# Designing a minibinder for a bacterial DNA-deoxyinosine glycosylase

The target was a bacterial DNA-deoxyinosine glycosylase.

Target sequence: MIETPDFNLSFEPLIFQNTEILILGSLPGRKSIELNQYYGHSRNRIWSILSYLKEKETPINYNDKKVFLNSLKIGLWDVAKSAIRKGSLDSNIKDERPNNIDLLTKTNPSIRIIGFNGKKSEQMFHKFFKLNPNIKYVSLPSSSPANMAINFENICKKWSQLFL

Starting minibinder: QDNFEFEVPGVDVELMDPAQEKTHLEAVLERVKAGGEFDLTEEQRAAVIDSLKENIAAAEAAQ

Folding the sequences together gives this model.
């Protein structure tokens, strides 16, 4: 097993002019950090889930993924700005310091939905932030390849809440 | 009702190549089928088994 550094930094937010839906993860995974790309692991299901729900081709390269997100009015960020994590599992995250999500939503008022990609993201959010009454919050099963609780059909049903 | 999650503690499947992942998930599948090790309801156990089978097939196809 290749040992990763325990201290981890999240990426800058991936936000577009008229983003309406913000999907929050907890902290980038190992492969994402290596590639410097959101959800970089080839088996992360987020791309196939969104493609299935919106009836579009699944984007392959990262520039196409960004165009794809823009077309869906979806932005990406993580709740943690930094944290200690051994390996890549959400259950190993500790000592979190949050990103300034309140500032992001204040400066991007088109954001009306926040989806929590996994329980750790949601738990961290509630630790640091109060709910904004102008935003709809949605709990989503993690798209991570490490999440073995849910098959593709059922994760898509849950994620469809983003578009209702 | 709530989003149930299942990760085998201390295992980073993200760091495995497809052959390693398949072998590992097959072992986890047998542990889940055996019962008693993980605190799962019958419904949760069935869902985990189905998801593991799906991911094993995906790992095999990626080889």

All structures and binding outcomes described here were computed, and none was measured.

## The binder's N-terminal loop

Round 1 tested N3E. Binder Asn3 hydrogen-bonded with target Lys119 and the Ser139 backbone, and lay against Pro141. The change was predicted to be deleterious. Glu3 only grazed these residues, suggesting that the longer, charged side chain could not reproduce the amide's fit.

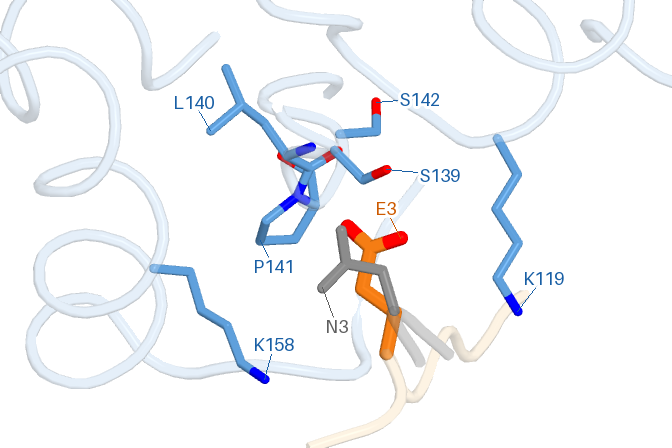
N3E, with the old side chain gray, the new one orange, and target residues including Lys119, Ser139 and Pro141 blue. Dashes in these pictures mark polar contacts in a single prediction; some don't hold up in repeat predictions, and the text doesn't count them.

Round 2 paired the same change with one at binder Asp39, a loop residue without lasting target contact, giving N3E/D39N. This too was predicted to be deleterious. Asn39 stayed uninvolved, and Glu3 again missed the original hydrogen bonds.

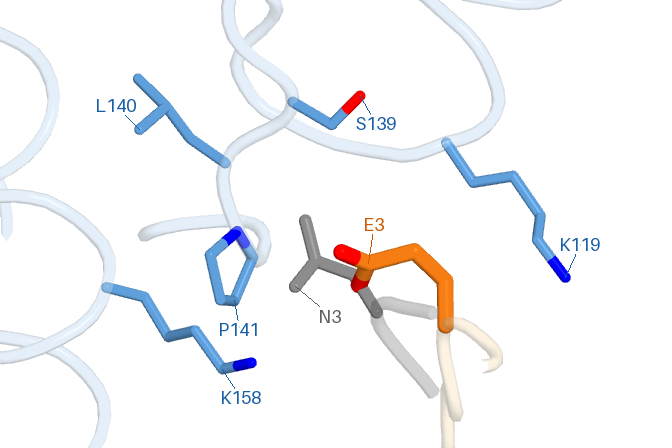
N3E near target Lys119, Ser139 and Pro141.

In round 3, D2P/N3E/F6Y also replaced binder Asp2, which had no steady partner, and Phe6, which packed against target Met148 and Ala149 and shared a backbone hydrogen bond with Met148. The combination was predicted to be strongly deleterious. No reliable pose emerged, and this round alone could not assign the cause.

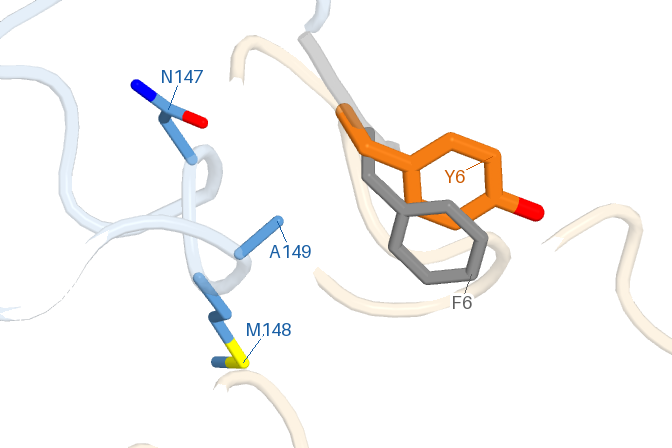
F6Y beside target Asn147, Met148 and Ala149.

Round 4, N3E/L15K/D17S, altered Asn3 along with binder Leu15, which rested on target Arg30, and Asp17, which made no persistent contact. A strongly deleterious effect was predicted. The binder's placement became uncertain, leaving no contacts to explain the result.

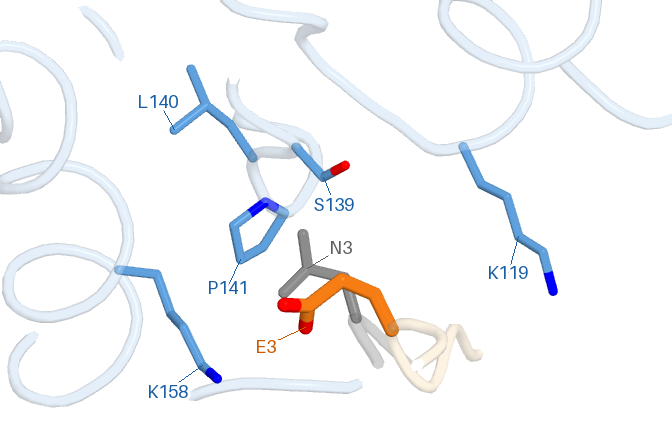
N3E with target Lys119, Ser139 and Lys158.

Round 5 introduced N3W/F4H/E54K. Beyond Asn3, this affected binder Phe4, against target Ala149, and Glu54 in the second helix, which touched target Asn151 and hydrogen-bonded to the Phe152 backbone. The set was predicted to be strongly deleterious and gave no dependable pose. Added bulk, weaker nonpolar packing or charge reversal could each have contributed.

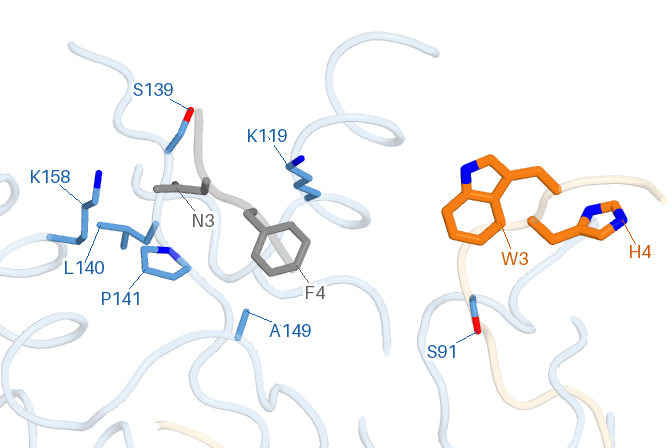
N3W/F4H overlaid on the working design's pose, near target Lys119, Pro141 and Ala149.

Round 6 tried N3E/F6Y, changing the binder's contacts with target Ser139 and Met148 together. It was predicted to be strongly deleterious, with no settled pose. Since N3E alone had cost less, Tyr6 appeared to add to the damage.

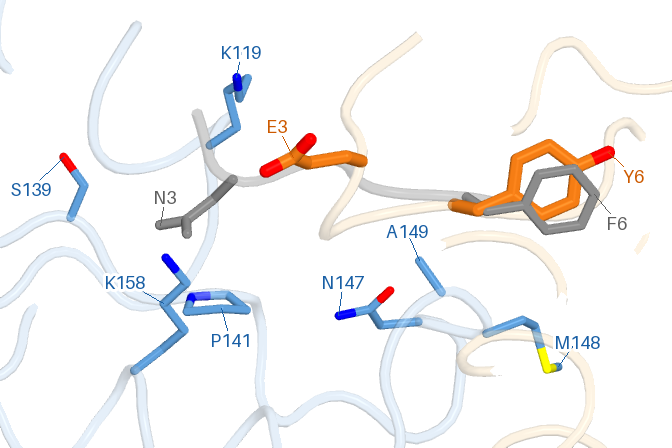
N3E/F6Y with target Lys119, Ser139, Met148 and Ala149.

## Along the extended loop

Round 7 made only L15K, where the binder's leucine had leaned on target Arg30. It was predicted to be neutral and was not kept. Lys15 preserved the packing, probably through its hydrocarbon stem, but brought like charges together. Added contacts elsewhere, from binder Glu21 to target Arg43 and Glu54 to target Phe152, brought no net benefit.

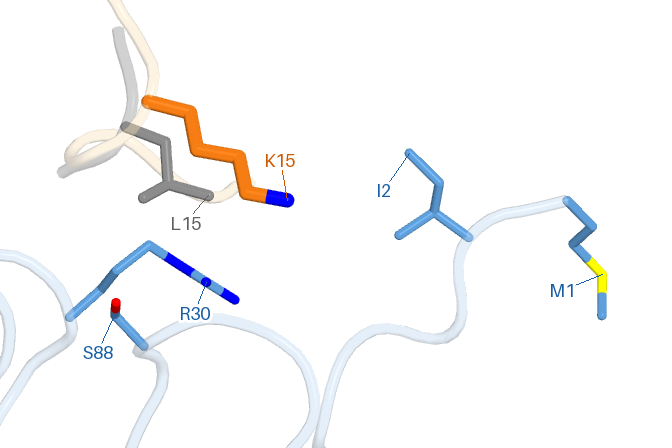
L15K near target Arg30 and Ser88.

For round 8, V8N/D12V replaced binder Val8, which brushed target Leu89, and Asp12, which hydrogen-bonded to the target's Ser88 backbone. The pair was predicted to be strongly deleterious. No trustworthy pose resulted. Valine cannot make a side-chain hydrogen bond, but the two changes were never separated.

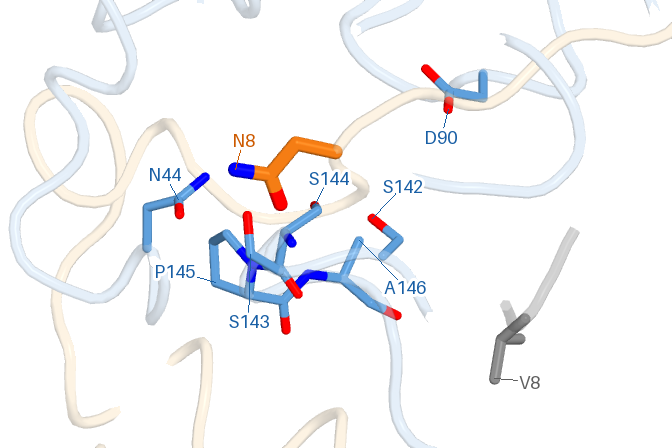
V8N overlaid on the working design's pose, near target Asp90, Pro145 and Ala146.

Round 9 isolated F6Y, at the binder ring lying on target Met148 and Ala149. This single change was predicted to be strongly deleterious, and the binder had no well-defined placement. The added hydroxyl may have lacked room or a polar partner on this nonpolar patch. That would also account for rounds 3 and 6.

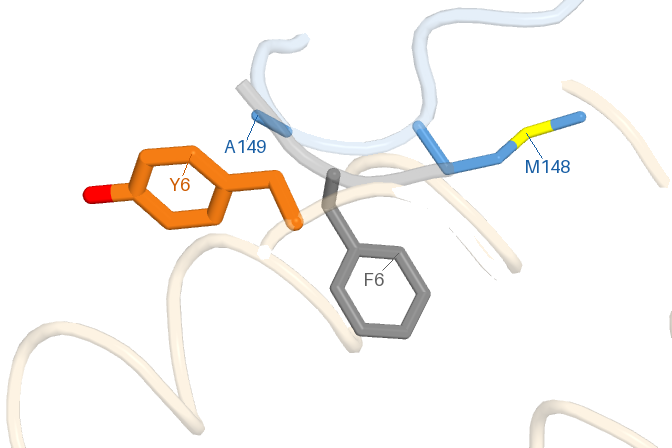
F6Y overlaid on the working design's pose, beside target Met148 and Ala149.

## Where the loop and helices meet the target

Round 10 tested E5L/E21Q. Binder Glu5 lay against target Gly118 and Lys119, hydrogen-bonding to the latter's backbone, while Glu21 in the first helix formed a salt bridge with target Arg43. The prediction was strongly deleterious, without a credible pose. Either lost carboxylate might have been responsible.

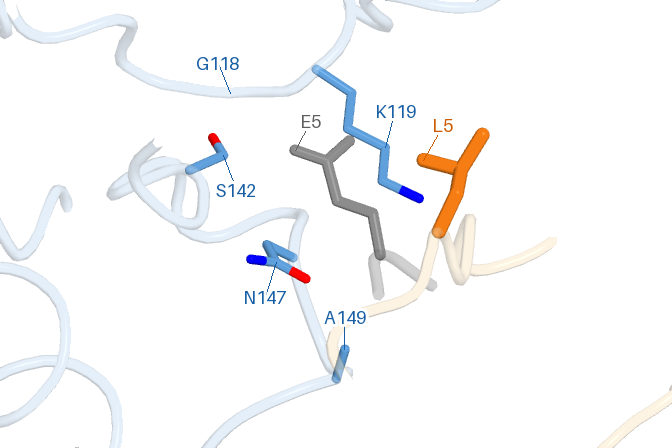
E5L overlaid on the working design's pose, near target Gly118, Lys119 and Ser142.

Round 11, Q1M/N3A/E21I, changed binder Gln1, which skimmed target Lys158, together with the hydrogen-bonding Asn3 and salt-bridging Glu21. It was predicted to be strongly deleterious. The pose was unresolved, plausibly because nonpolar side chains could supply neither polar interaction.

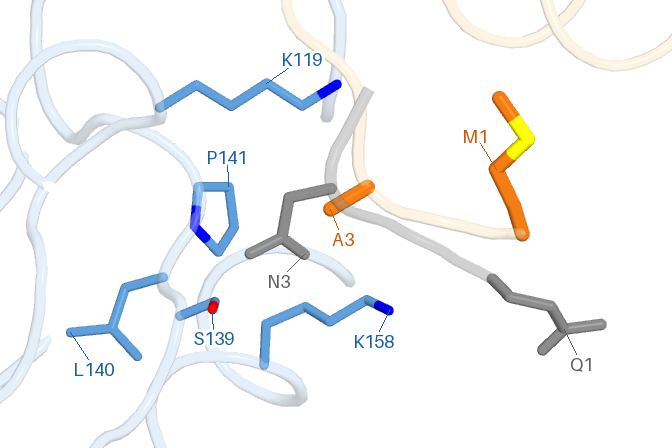
Q1M/N3A overlaid on the working design's pose, near target Lys119, Ser139 and Lys158.

Round 12 made S51P in the second helix. Binder Ser51 nestled against target Met148 and Ile150 and hydrogen-bonded to their backbones. Proline was predicted to be strongly deleterious, yielding no reliable pose. It lacks both the hydroxyl and a backbone NH, so it probably removed these bonds and strained the helix.

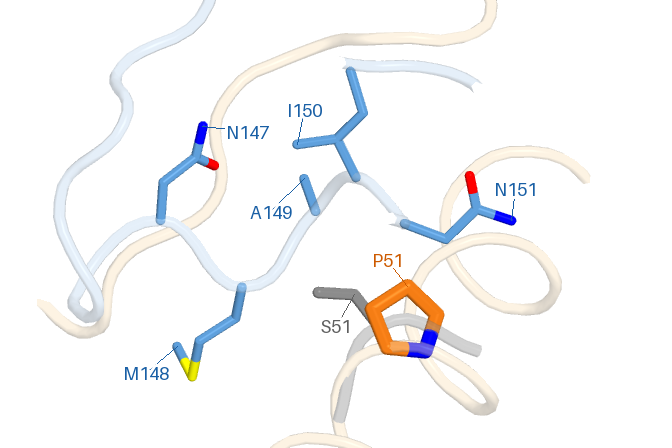
S51P beside target Met148, Ala149 and Ile150.

Round 13 combined N3E/E21Y, replacing the binder's partners for target Ser139 and Arg43. The pair was predicted to be beneficial and became the working design. Tyr21 packed against target Arg43 and hydrogen-bonded to the Pro145 backbone, while Glu3 settled against target Ser139, Leu140, Pro141 and Lys158. Binder Glu5, Glu7 and Asp12 gained contacts, although Ser51 and Asn55 stopped packing on target Met148.

Comparison with round 1 pointed to Tyr21 as the decisive difference. An aromatic ring suits arginine's flat, charged group, and the hydroxyl can anchor it to nearby backbone. Tyr21 was not tested without Glu3, however.

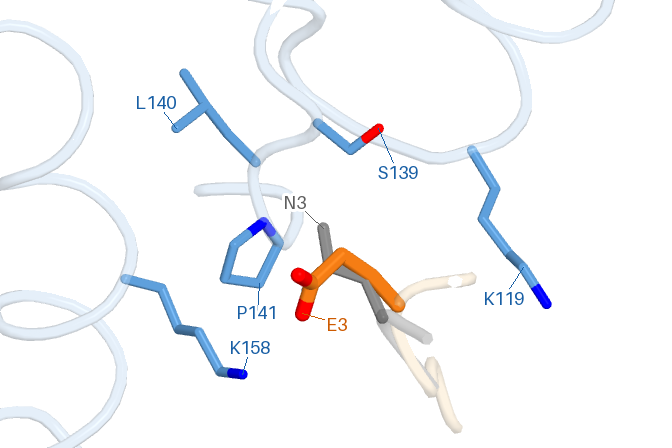
N3E with target Ser139, Leu140, Pro141 and Lys158.

## Around target Arg30, Arg43 and Lys119

Round 14 added V11E/E14D/S51D. Binder Val11 grazed target Leu89, and Ser51 still bonded to the target's Met148 and Ile150 backbones. Glu14 hydrogen-bonded to the backbones of target Arg30 and Lys31 and also engaged His41 and Ser88. The set was predicted to be deleterious.

Glu11 and Asp14 formed salt bridges with target Lys86 and Arg30, respectively, but the shorter Asp14 lost both bonds to the target backbone. Asp51 shifted its bonding to target Ala149 and Ile150, and binder Asp12 released target Ser88. The new charge pairs apparently did not compensate, though no single change could be blamed.

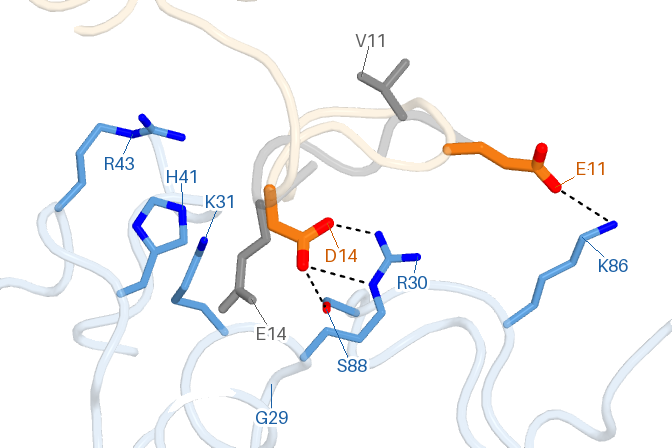
V11E/E14D with target Arg30, Lys31, His41 and Lys86.

Round 15 tested E14V alone, at the binder glutamate reaching the target's Arg30 and Lys31 backbones. It was predicted to be strongly deleterious, and no convincing pose remained. Together with round 14, this suggested that the site needs both glutamate's reach and its hydrogen-bond acceptors.

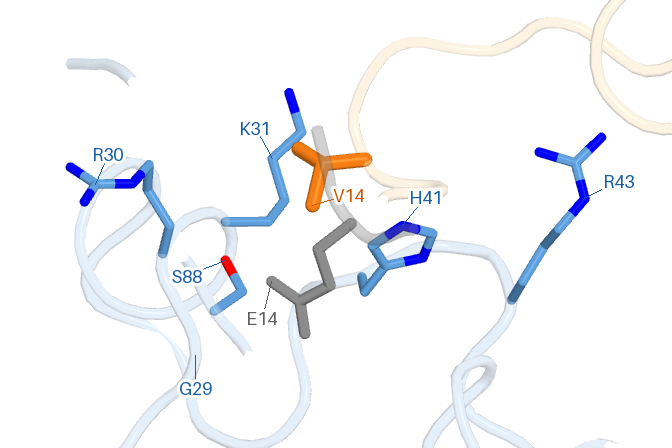
E14V near target Arg30, Lys31 and His41.

Round 16 tried D2P, where the binder's aspartate now lightly touched target Lys119. The change was predicted to be beneficial and joined the working design. Pro2 packed against that lysine, while binder Asp12 lost a contact with target Gly87. The ring probably offered a nonpolar surface to the lysine's stem and stiffened the loop.

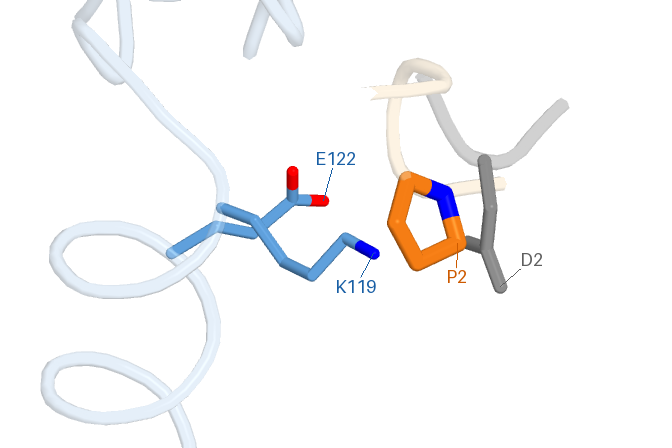
D2P beside target Lys119 and Glu122.

Round 17 introduced L15K/P18D/L52I. Binder Leu15 rested on target Arg30, Pro18 in the first helix brushed target Arg43, and Leu52 in the second touched target Met148. The combination was predicted to be beneficial, and all three changes were carried forward. Asp18 formed a salt bridge with Arg43, Lys15 and Ile52 kept their predecessors' partners, and binder Val28 gained contact with Met148. The salt bridge was a plausible contributor, especially as L15K had earlier been neutral, but it was not isolated.

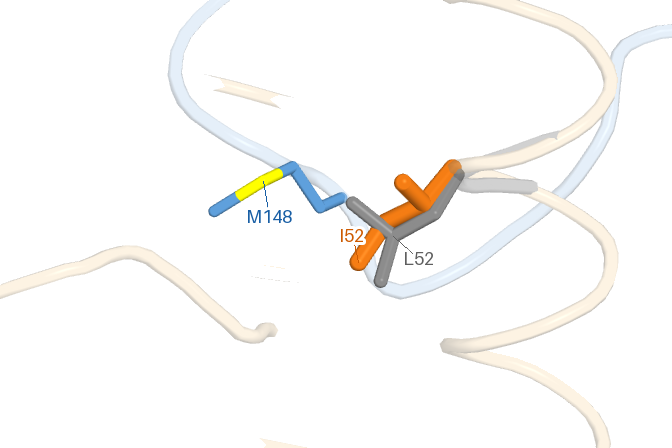
L52I against target Met148.

Round 18 tested E3R/E5D/D18N. Binder Glu3 and Asp18 held salt bridges with target Lys158 and Arg43, respectively, and Glu5 hydrogen-bonded to the target's Lys119 and Ser142 backbones. The set was predicted to be neutral and was not adopted. Arg3 paired with target Glu122 and bonded to the Phe116, Gly118 and Leu140 backbones. Asp5 lost the Ser142 bond, Asn18 kept a hydrogen bond to Arg43, and binder Pro2 no longer packed on Lys119. Gains and losses may have cancelled.

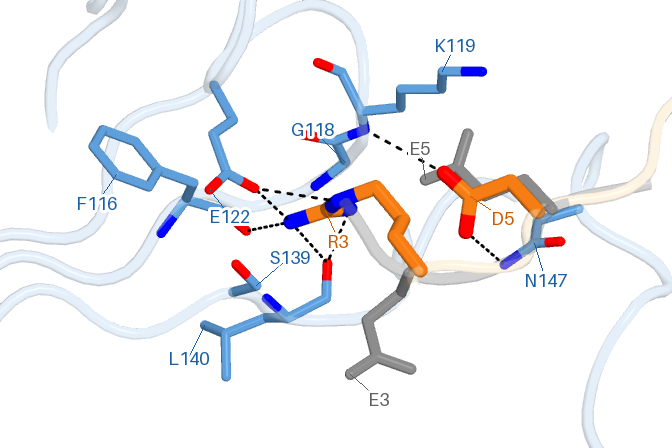
E3R/E5D with target Phe116, Gly118, Lys119, Glu122 and Leu140.

## What the target wants from a binder

The best design came from round 17 and carried D2P/N3E/L15K/P18D/E21Y/L52I. It had a confidently modelled interface and was predicted to bind far better than the starting design.

Final minibinder: QPEFEFEVPGVDVEKMDDAQYKTHLEAVLERVKAGGEFDLTEEQRAAVIDSIKENIAAAEAAQ

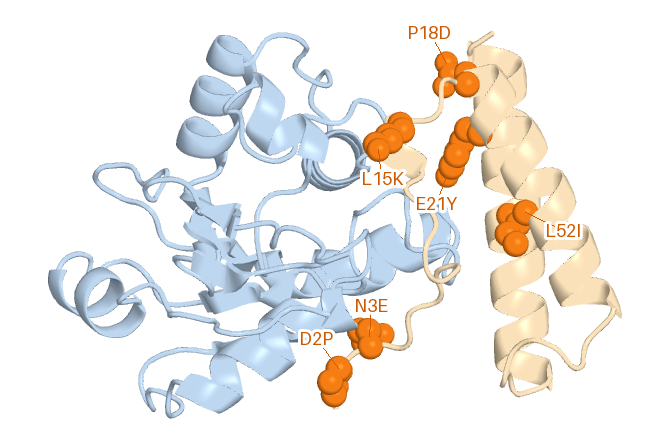
The final complex, with the target pale blue, the binder pale orange and side chains differing from the start as orange spheres.

The predictions favored nonpolar cover for target Met148 and Ala149, centered on binder Phe6 and supported by Phe4, Val8, Leu25, Val28 and Ile52. They also favored polar groups able to reach the target backbone, notably binder Glu14 at Arg30 and Lys31, and the small Ser51 at Met148 and Ile150. Target Arg43 was best served by binder Tyr21 alongside an acidic residue at position 18, and target Lys119 by packing from binder Pro2 and a backbone hydrogen bond from Glu5.

Binder position 15 accepted leucine or lysine. Position 3 depended on context, accommodating glutamate or arginine in designs that had Tyr21. The clearest changes to avoid were tyrosine at position 6, valine at 14 and proline at 51, and extra salt bridges were not favored when they came with the loss of hydrogen bonds to the target backbone.